Substitutions in a minibinder against thiopurine S-methyltransferase

The starting design is a 65-residue minibinder that lays two helices against thiopurine S-methyltransferase from Flavobacteriales. All structures and binding effects here come from computation, not measurement.

Target sequence: MLDSTYWNNRYLSNETGWDIGHASPAIIEFFADKDKDAKILIPGCGNAYEGEVLHRQGFKNITLADFAEETKTNFLNRYEHFEPNQFHVGDFFELNGTFDYIVEQTFFCALAPSLREKYVFKMKELLHVEGKLVGLMFDAPMHIDHPPFGGSKEDYLALFGDHFGAVRIEKCQNSIPPRAGKELWIEIGHS

Starting binder: MEKDDLTPEEQRELDRLKGEFKEAVRRFRAAREAGDQAEIEKAVPELMNALMREDDRYRLLRAAR

Computed backbone of the complex, before any changes:
Amino acid sequence: MLDSTYWNNRYLSNETGWDIGHASPAIIEFFADKDKDAKILIPGCGNAYEGEVLHRQGFKNITLADFAEETKTNFLNRYEHFEPNQFHVGDFFELNGTFDYIVEQTFFCALAPSLREKYVFKMKELLHVEGKLVGLMFDAPMHIDHPPFGGSKEDYLALFGDHFGAVRIEKCQNSIPPRAGKELWIEIGHS
Amino acid sequence: MEKDDLTPEEQRELDRLKGEFKEAVRRFRAAREAGDQAEIEKAVPELMNALMREDDRYRLLRAAR
Repeated sequence: MLDSTYWNNRYLSNETGWDIGHASPAIIEFFADKDKDAKILIPGCGNAYEGEVLHRQGFKNITLADFAEETKTNFLNRYEHFEPNQFHVGDFFELNGTFDYIVEQTFFCALAPSLREKYVFKMKELLHVEGKLVGLMFDAPMHIDHPPFGGSKEDYLALFGDHFGAVRIEKCQNSIPPRAGKELWIEIGHS
Repeated sequence: MEKDDLTPEEQRELDRLKGEFKEAVRRFRAAREAGDQAEIEKAVPELMNALMREDDRYRLLRAAR
């Protein structure tokens, strides 16, 4: 039985962190009713659990991106059915393409604050005219001299609001327990 | 994308778990729309459980290969 006791025990057994090797429920929930043909980019994908789950659910047009080659190797060893050419290793700012969805989780907070405007312009470039930047951002002051770098709803509204016509930012209500109360859900698009 | 070589019975089991996840999504969304905090607090663990049950089952079936 997968009840609250089971989940508490599983989280407690991971004494160094909160990562239980699974995708964010908030992100998977968002995609539960989306067109399976949608072009999706997941930059700074890390272990790419969201990419694995979405791919198993039939989203065949997923581009994963990360800086580290070992991230790609580890992912493909874990999930061999993913097309290797859809995992891009390199500088996000040099990535090309046009996407219906770009998924943000833990990538923005890893960037130096001086790169935030560059991130915004790159997202504008990569998003289809009806596309959306969706995902999770931290709602907390964080480190100032090393990642993760934080912010507030007001900071993100100011950052994105001058560049995007549709900016929706709200408290995330389906965060994993270690992040509960610390995340904002974003949906940002040209209009 | 290549199929996982799952038997029809194994695929039906995963499809049933996908259905459970979709139902958990529906329940969470209804609770959120209603602003019912108590129901949200119940629905989020169920959403997480459904997601992980499918993922854990897939991993088990793959390991049996």

Binder Phe21, Val25, Leu47 and Leu51 cover a target helix bearing Pro25, Ile28, Glu29 and Ala32, while binder Phe28, Val44 and Met48 reach the target loop around Asn174. Salt bridges flank this core. From here on, residues belong to the binder unless marked as the target's.

The first candidate, p.Glu2Ile + p.Lys18Tyr, is expected to strengthen the complex. Both original residues only graze the target. Ile2, in the N-terminal loop, packs against target His55 and Arg56 and forms a backbone hydrogen bond with the latter. Tyr18, in helix 1, hydrogen-bonds to target Lys36 and rests on target Gln57. Either new contact patch could explain the gain. This becomes the current lead.

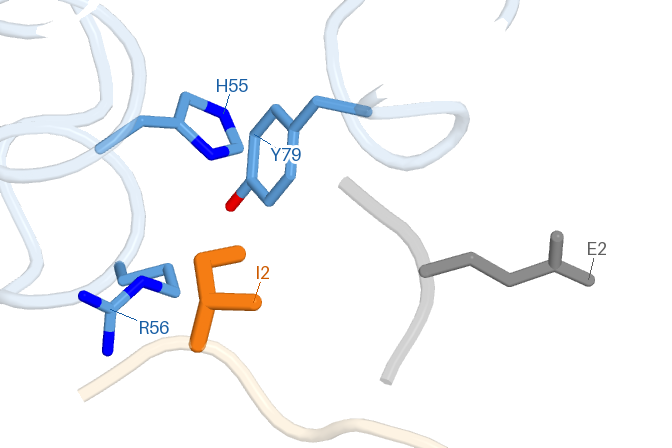
p.Glu2Ile near target His55, Arg56 and Tyr79, with the old side chain gray, the new one orange and target residues blue. Each close-up shows one of several predicted models, with close polar atoms joined by dashes; some don't hold up in repeat predictions, and the text doesn't count them.

The p.Phe21Met + p.Arg29His + p.Leu51Ser + p.Met52Val form is predicted to perform far worse than the current lead. No reliable pose emerges, so only the old contacts can guide us. Phe21 and Leu51 both cover target Ile28, Arg29 pairs with target Glu29 and Asp33, and Met52 touches target Trp7 and His22. Thinning the hydrophobic core while removing a charge plausibly costs too much.

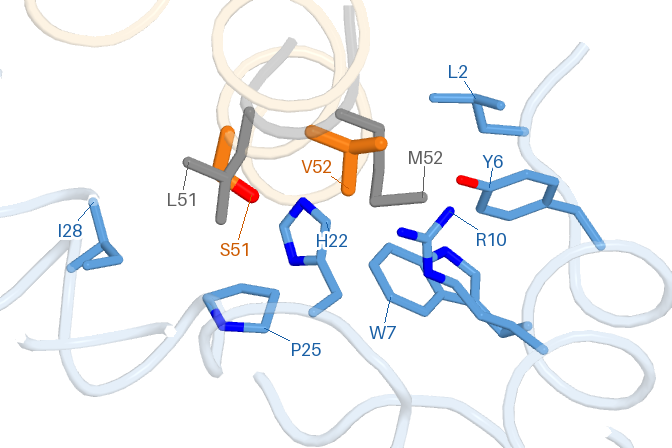
p.Met52Val and p.Leu51Ser, with target Trp7, His22, Pro25 and Ile28.

Note on p.Lys22Arg + p.Arg29Glu + p.Arg32Gln + p.Arg62Ile: predicted binding drops sharply. Arg22 gains a hydrogen bond to the backbone of target Ala32, and Gln32 one to target Gln173. However, the salt bridges from positions 29, 32 and 62 vanish, and the new Glu29 faces the target's own Glu29. Repulsion at this acidic patch is a likely contributor.

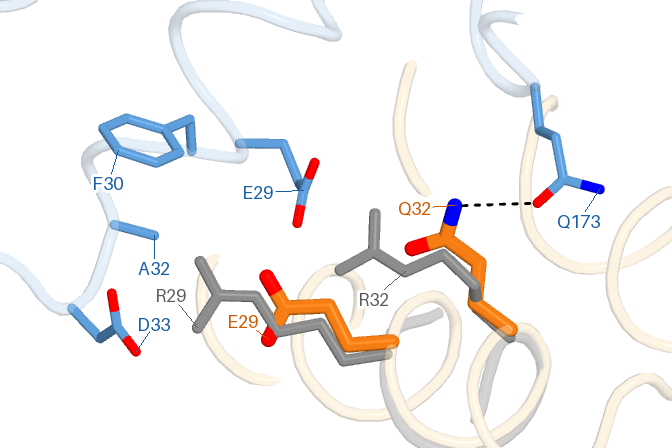
p.Arg29Glu and p.Arg32Gln, with target Glu29, Asp33 and Gln173.

With p.Val44His + p.Asp56Glu, the modelled binder holds the target much less avidly. His44 meets target Asn174 as valine does, but the longer Glu56 gives up aspartate's hydrogen bond to target His22, and neighboring Asp55 loses that residue too. Disturbed polar contacts or extra bulk at 44 could be responsible.

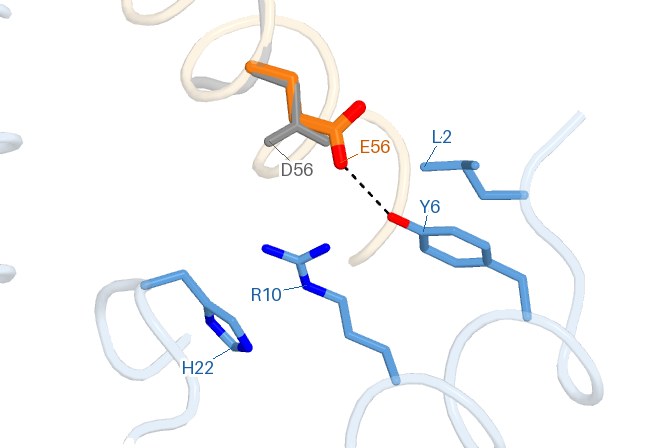
p.Asp56Glu, with target Tyr6, Arg10 and His22.

In terms of predicted binding, p.Ile2Val + p.Arg59Lys is on a par with the current lead. Val2 keeps target His55 and trades target Arg56 for His81. Lys59 preserves arginine's hydrogen bond to the backbone of target Gly21. Both conservative changes seem tolerated, but neither is carried forward.

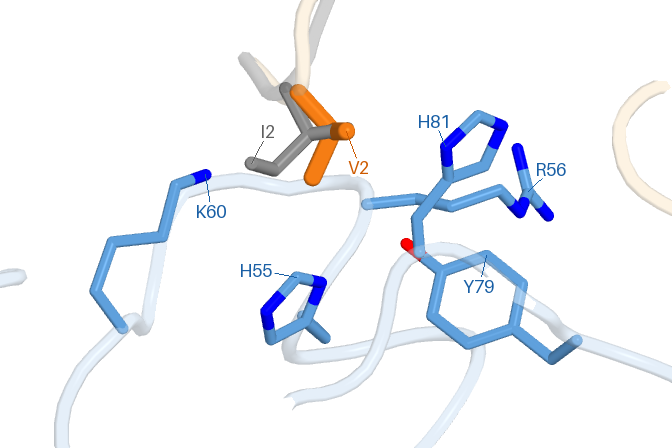
p.Ile2Val, with target His55, Arg56 and His81.

In our computational screen, p.Arg29Glu + p.Arg53Lys + p.Arg59Pro + p.Arg62Phe is predicted to weaken binding greatly. The complex has no dependable pose. The replaced arginines contact target Glu29 and Asp33, Leu2, Gly21 and Glu80, respectively. Charge reversal at 29 is again suspect, and proline, which lacks a backbone amide hydrogen, may also distort helix 2.

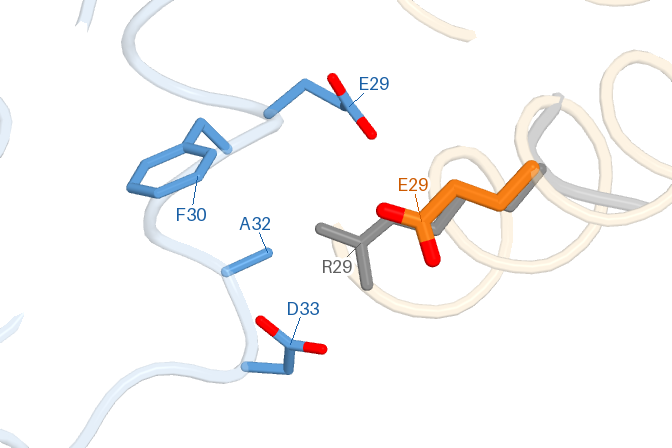
p.Arg29Glu, with target Glu29, Phe30, Ala32 and Asp33.

Note: p.Arg32Thr + p.Tyr58Thr is expected to weaken the complex severely. Thr32 cannot replace the salt bridge to target Glu29. Tyr58, late in helix 2, lies against target Arg56 and Tyr79, whereas Thr58 only brushes the arginine. Both threonines appear too short for the jobs they inherit.

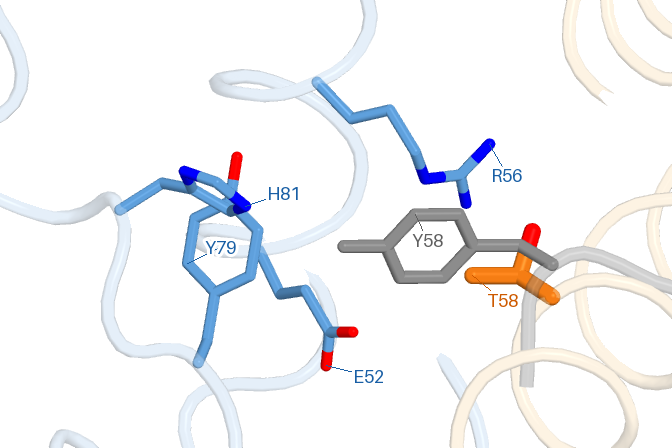
p.Tyr58Thr, with target Arg56 and Tyr79.

Against the target, the p.Asp55Ile + p.Tyr58Phe form is predicted to perform about as well as the current lead, which stays. Phe58 retains tyrosine's packing partners, suggesting that the ring matters more than the hydroxyl. Ile55 loses a hydrogen bond to target His22 and a salt bridge to target Arg56. Perhaps in compensation, it packs against target Val53 and removes a negative charge near target Glu52.

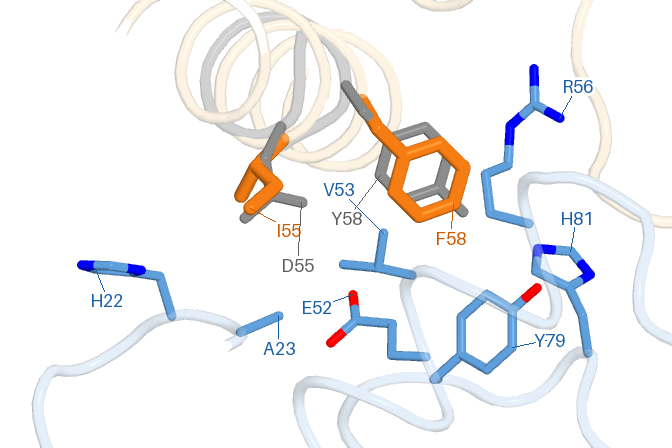
p.Tyr58Phe and p.Asp55Ile, with target His22, Glu52, Val53, Arg56 and Tyr79.

Note on p.Arg29Lys + p.Leu47Ala: computed binding stays put, and so does the lead. Lys29 keeps the salt bridge to target Asp33, though not the one to target Glu29. Ala47 largely withdraws from target Glu29, while Phe21 picks up contact there. Together with the histidine and glutamate candidates, this suggests that positive charge is what counts at 29.

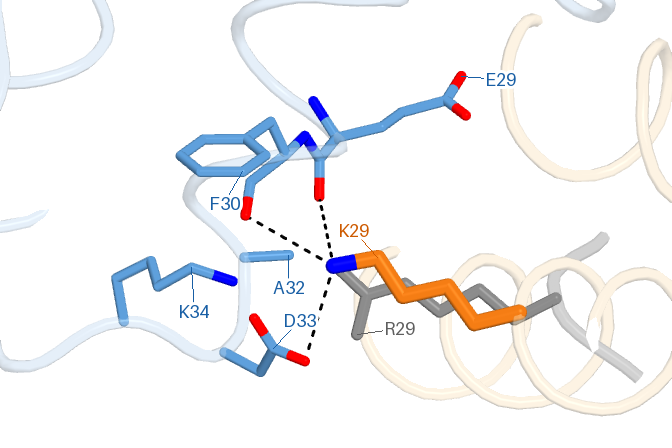
p.Arg29Lys, with target Glu29, Phe30 and Asp33.

With p.Asp55Ile + p.Arg62Phe, the binder may well bind just as before, according to the prediction. Ile55 again finds target Val53. Phe62 exchanges the salt bridge to target Glu80 for packing against target His81, so that bridge looks replaceable, at least here. The current lead is kept.

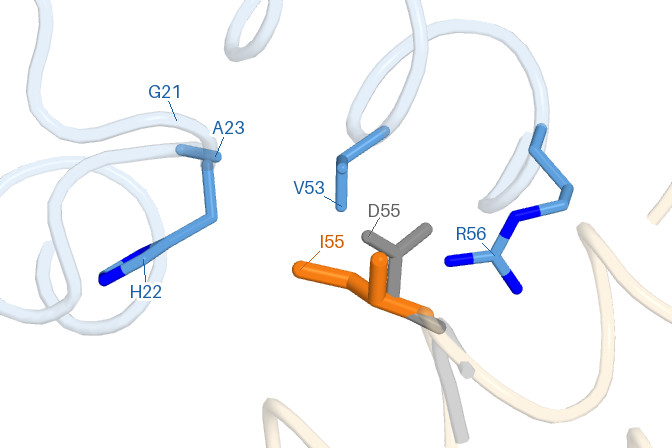
p.Asp55Ile, with target His22, Val53 and Arg56.

For target binding, p.Val25Leu + p.Met52Lys is predicted to leave the binder far inferior to the current lead. Leu25 keeps target Glu29 but loses target Ala32, and Leu47 also slips off that glutamate. Lys52 loses target Trp7 and scarcely reaches target His22. The larger leucine may disturb the fit between helices, but the two effects cannot be separated.

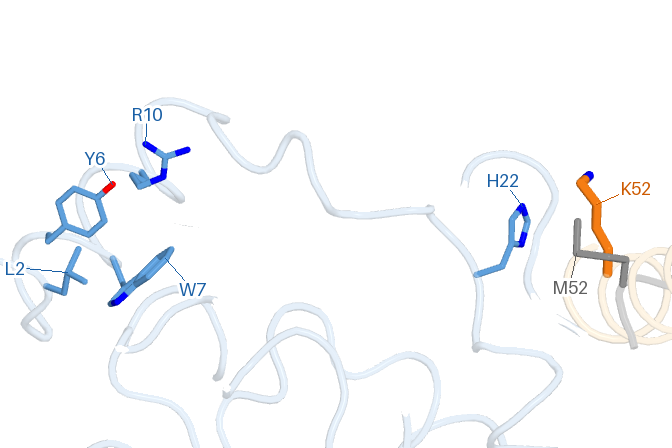
p.Met52Lys, with target Trp7 and His22.

Our screen predicts that p.Tyr18Leu + p.Lys22Arg + p.Val44Leu + p.Asp56Ala weakens binding. Leu18 still touches target Gln57 but cannot hydrogen-bond to target Lys36, which now has the like-charged Arg22 nearby. Leu44 stays on target Asn174, and Ala56 lets go of target His22. Several modest penalties may be adding up.

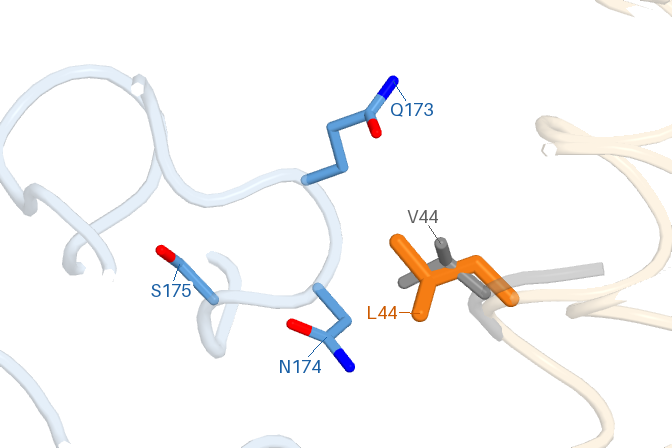
p.Val44Leu, with target Gln173, Asn174 and Ser175.

Note: p.Phe28Arg + p.Arg32Ile + p.Met48Leu + p.Arg62Leu is expected to weaken the complex considerably. Arg28 gains a salt bridge to target Glu29, but Arg29 loses its own, and Ile32 and Leu62 make no lasting contact. Leu48 keeps target Pro25 and Pro177 while losing methionine's hold on target Ser175 and Ile176. The new bridge apparently cannot offset these losses.

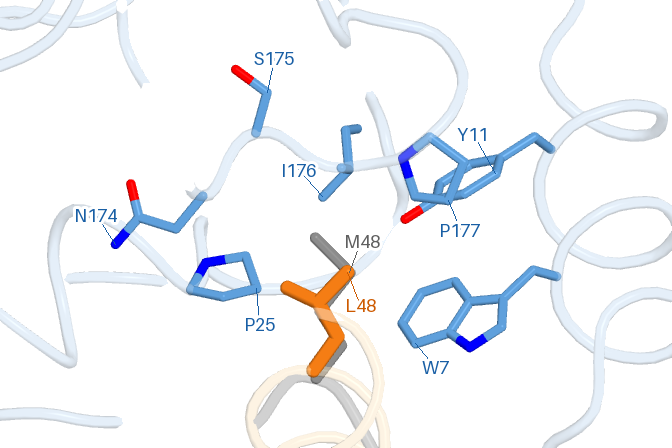
p.Met48Leu, with target Pro25, Ser175, Ile176 and Pro177.

The p.Val44Ala + p.Met48Ile + p.Asn49Asp + p.Met52Arg form is predicted to perform better than the current lead. All four lie in helix 2. Ala44 still meets target Asn174, Ile48 packs against target Pro25 and Ile176, and Ile40 newly reaches target Gln173. Asp49 and Arg52 both leave target Trp7, although Arg52 keeps target His22. The smaller residue at 44 may let the helix settle closer, but these contacts do not clearly explain the gain. All four substitutions are carried into the new lead.

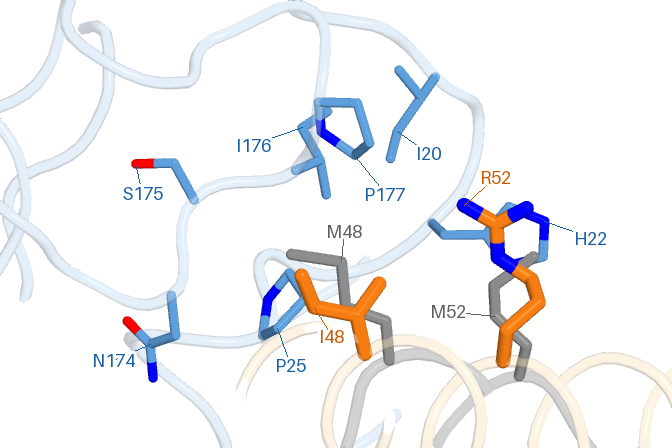
p.Met48Ile and p.Met52Arg, with target His22, Pro25 and Ile176.

Note on p.Ile2Pro + p.Phe21Ala + p.Asp56Asn + p.Tyr58Ile: predicted binding falls steeply from the new lead. Pro2 leaves target His55, and Ala21 loses target Ile28. Asn56 only skims target His22, as aspartate now does. Ile58 still touches target Arg56, but the salt bridges from Glu54 and Asp55 to that arginine disappear. Removing the two aromatic rings is a plausible cause, though neither is tested alone.

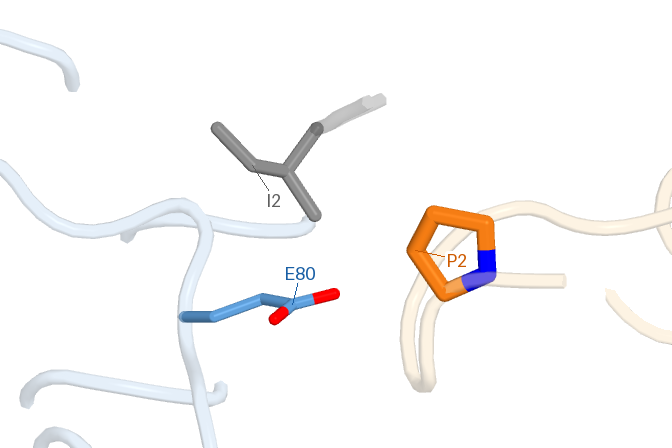
p.Ile2Pro, with target Glu80.

The best design overall carries p.Glu2Ile + p.Lys18Tyr + p.Val44Ala + p.Met48Ile + p.Asn49Asp + p.Met52Arg. It is predicted to bind better than the start, with a confidently modelled interface.

Final binder: MIKDDLTPEEQRELDRLYGEFKEAVRRFRAAREAGDQAEIEKAAPELIDALRREDDRYRLLRAAR

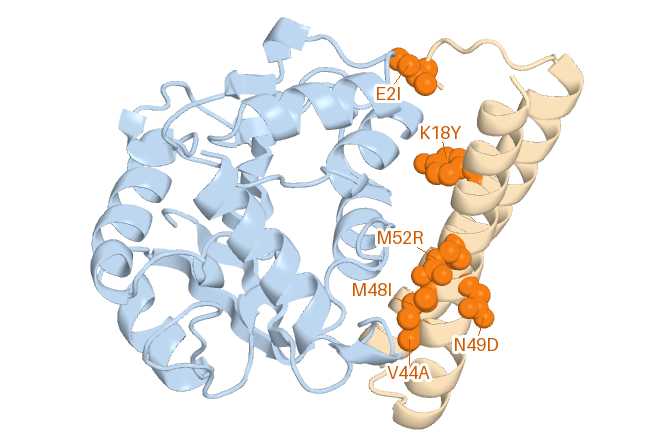
The final complex, with the target pale blue, the binder pale orange and side chains that differ from the start as orange spheres.

Because every candidate combines substitutions, preferences at single positions remain inferences. The predictions favor a hydrophobic core of Phe21, Val25, Phe28, Ile48 and Leu51 over target Pro25, Ile28, Ala32 and the Asn174 loop, with a small residue at 44. They favor arginine or lysine at 29 and arginine at 32 for the acidic patch of target Glu29 and Asp33, and an aromatic ring at 58 against target Arg56. At the edges, isoleucine or valine suits position 2, tyrosine suits 18, and arginine suits 52 in its final setting, while 47, 55 and 62 allow some variation. The changes to avoid, on these predictions, are a negative charge at 29, loss of Arg32, smaller side chains at 21, 51 or 58, added bulk at 25 or 44, and proline within helix 2. Asp56 is also best kept, since every candidate replacing it fares worse in the models.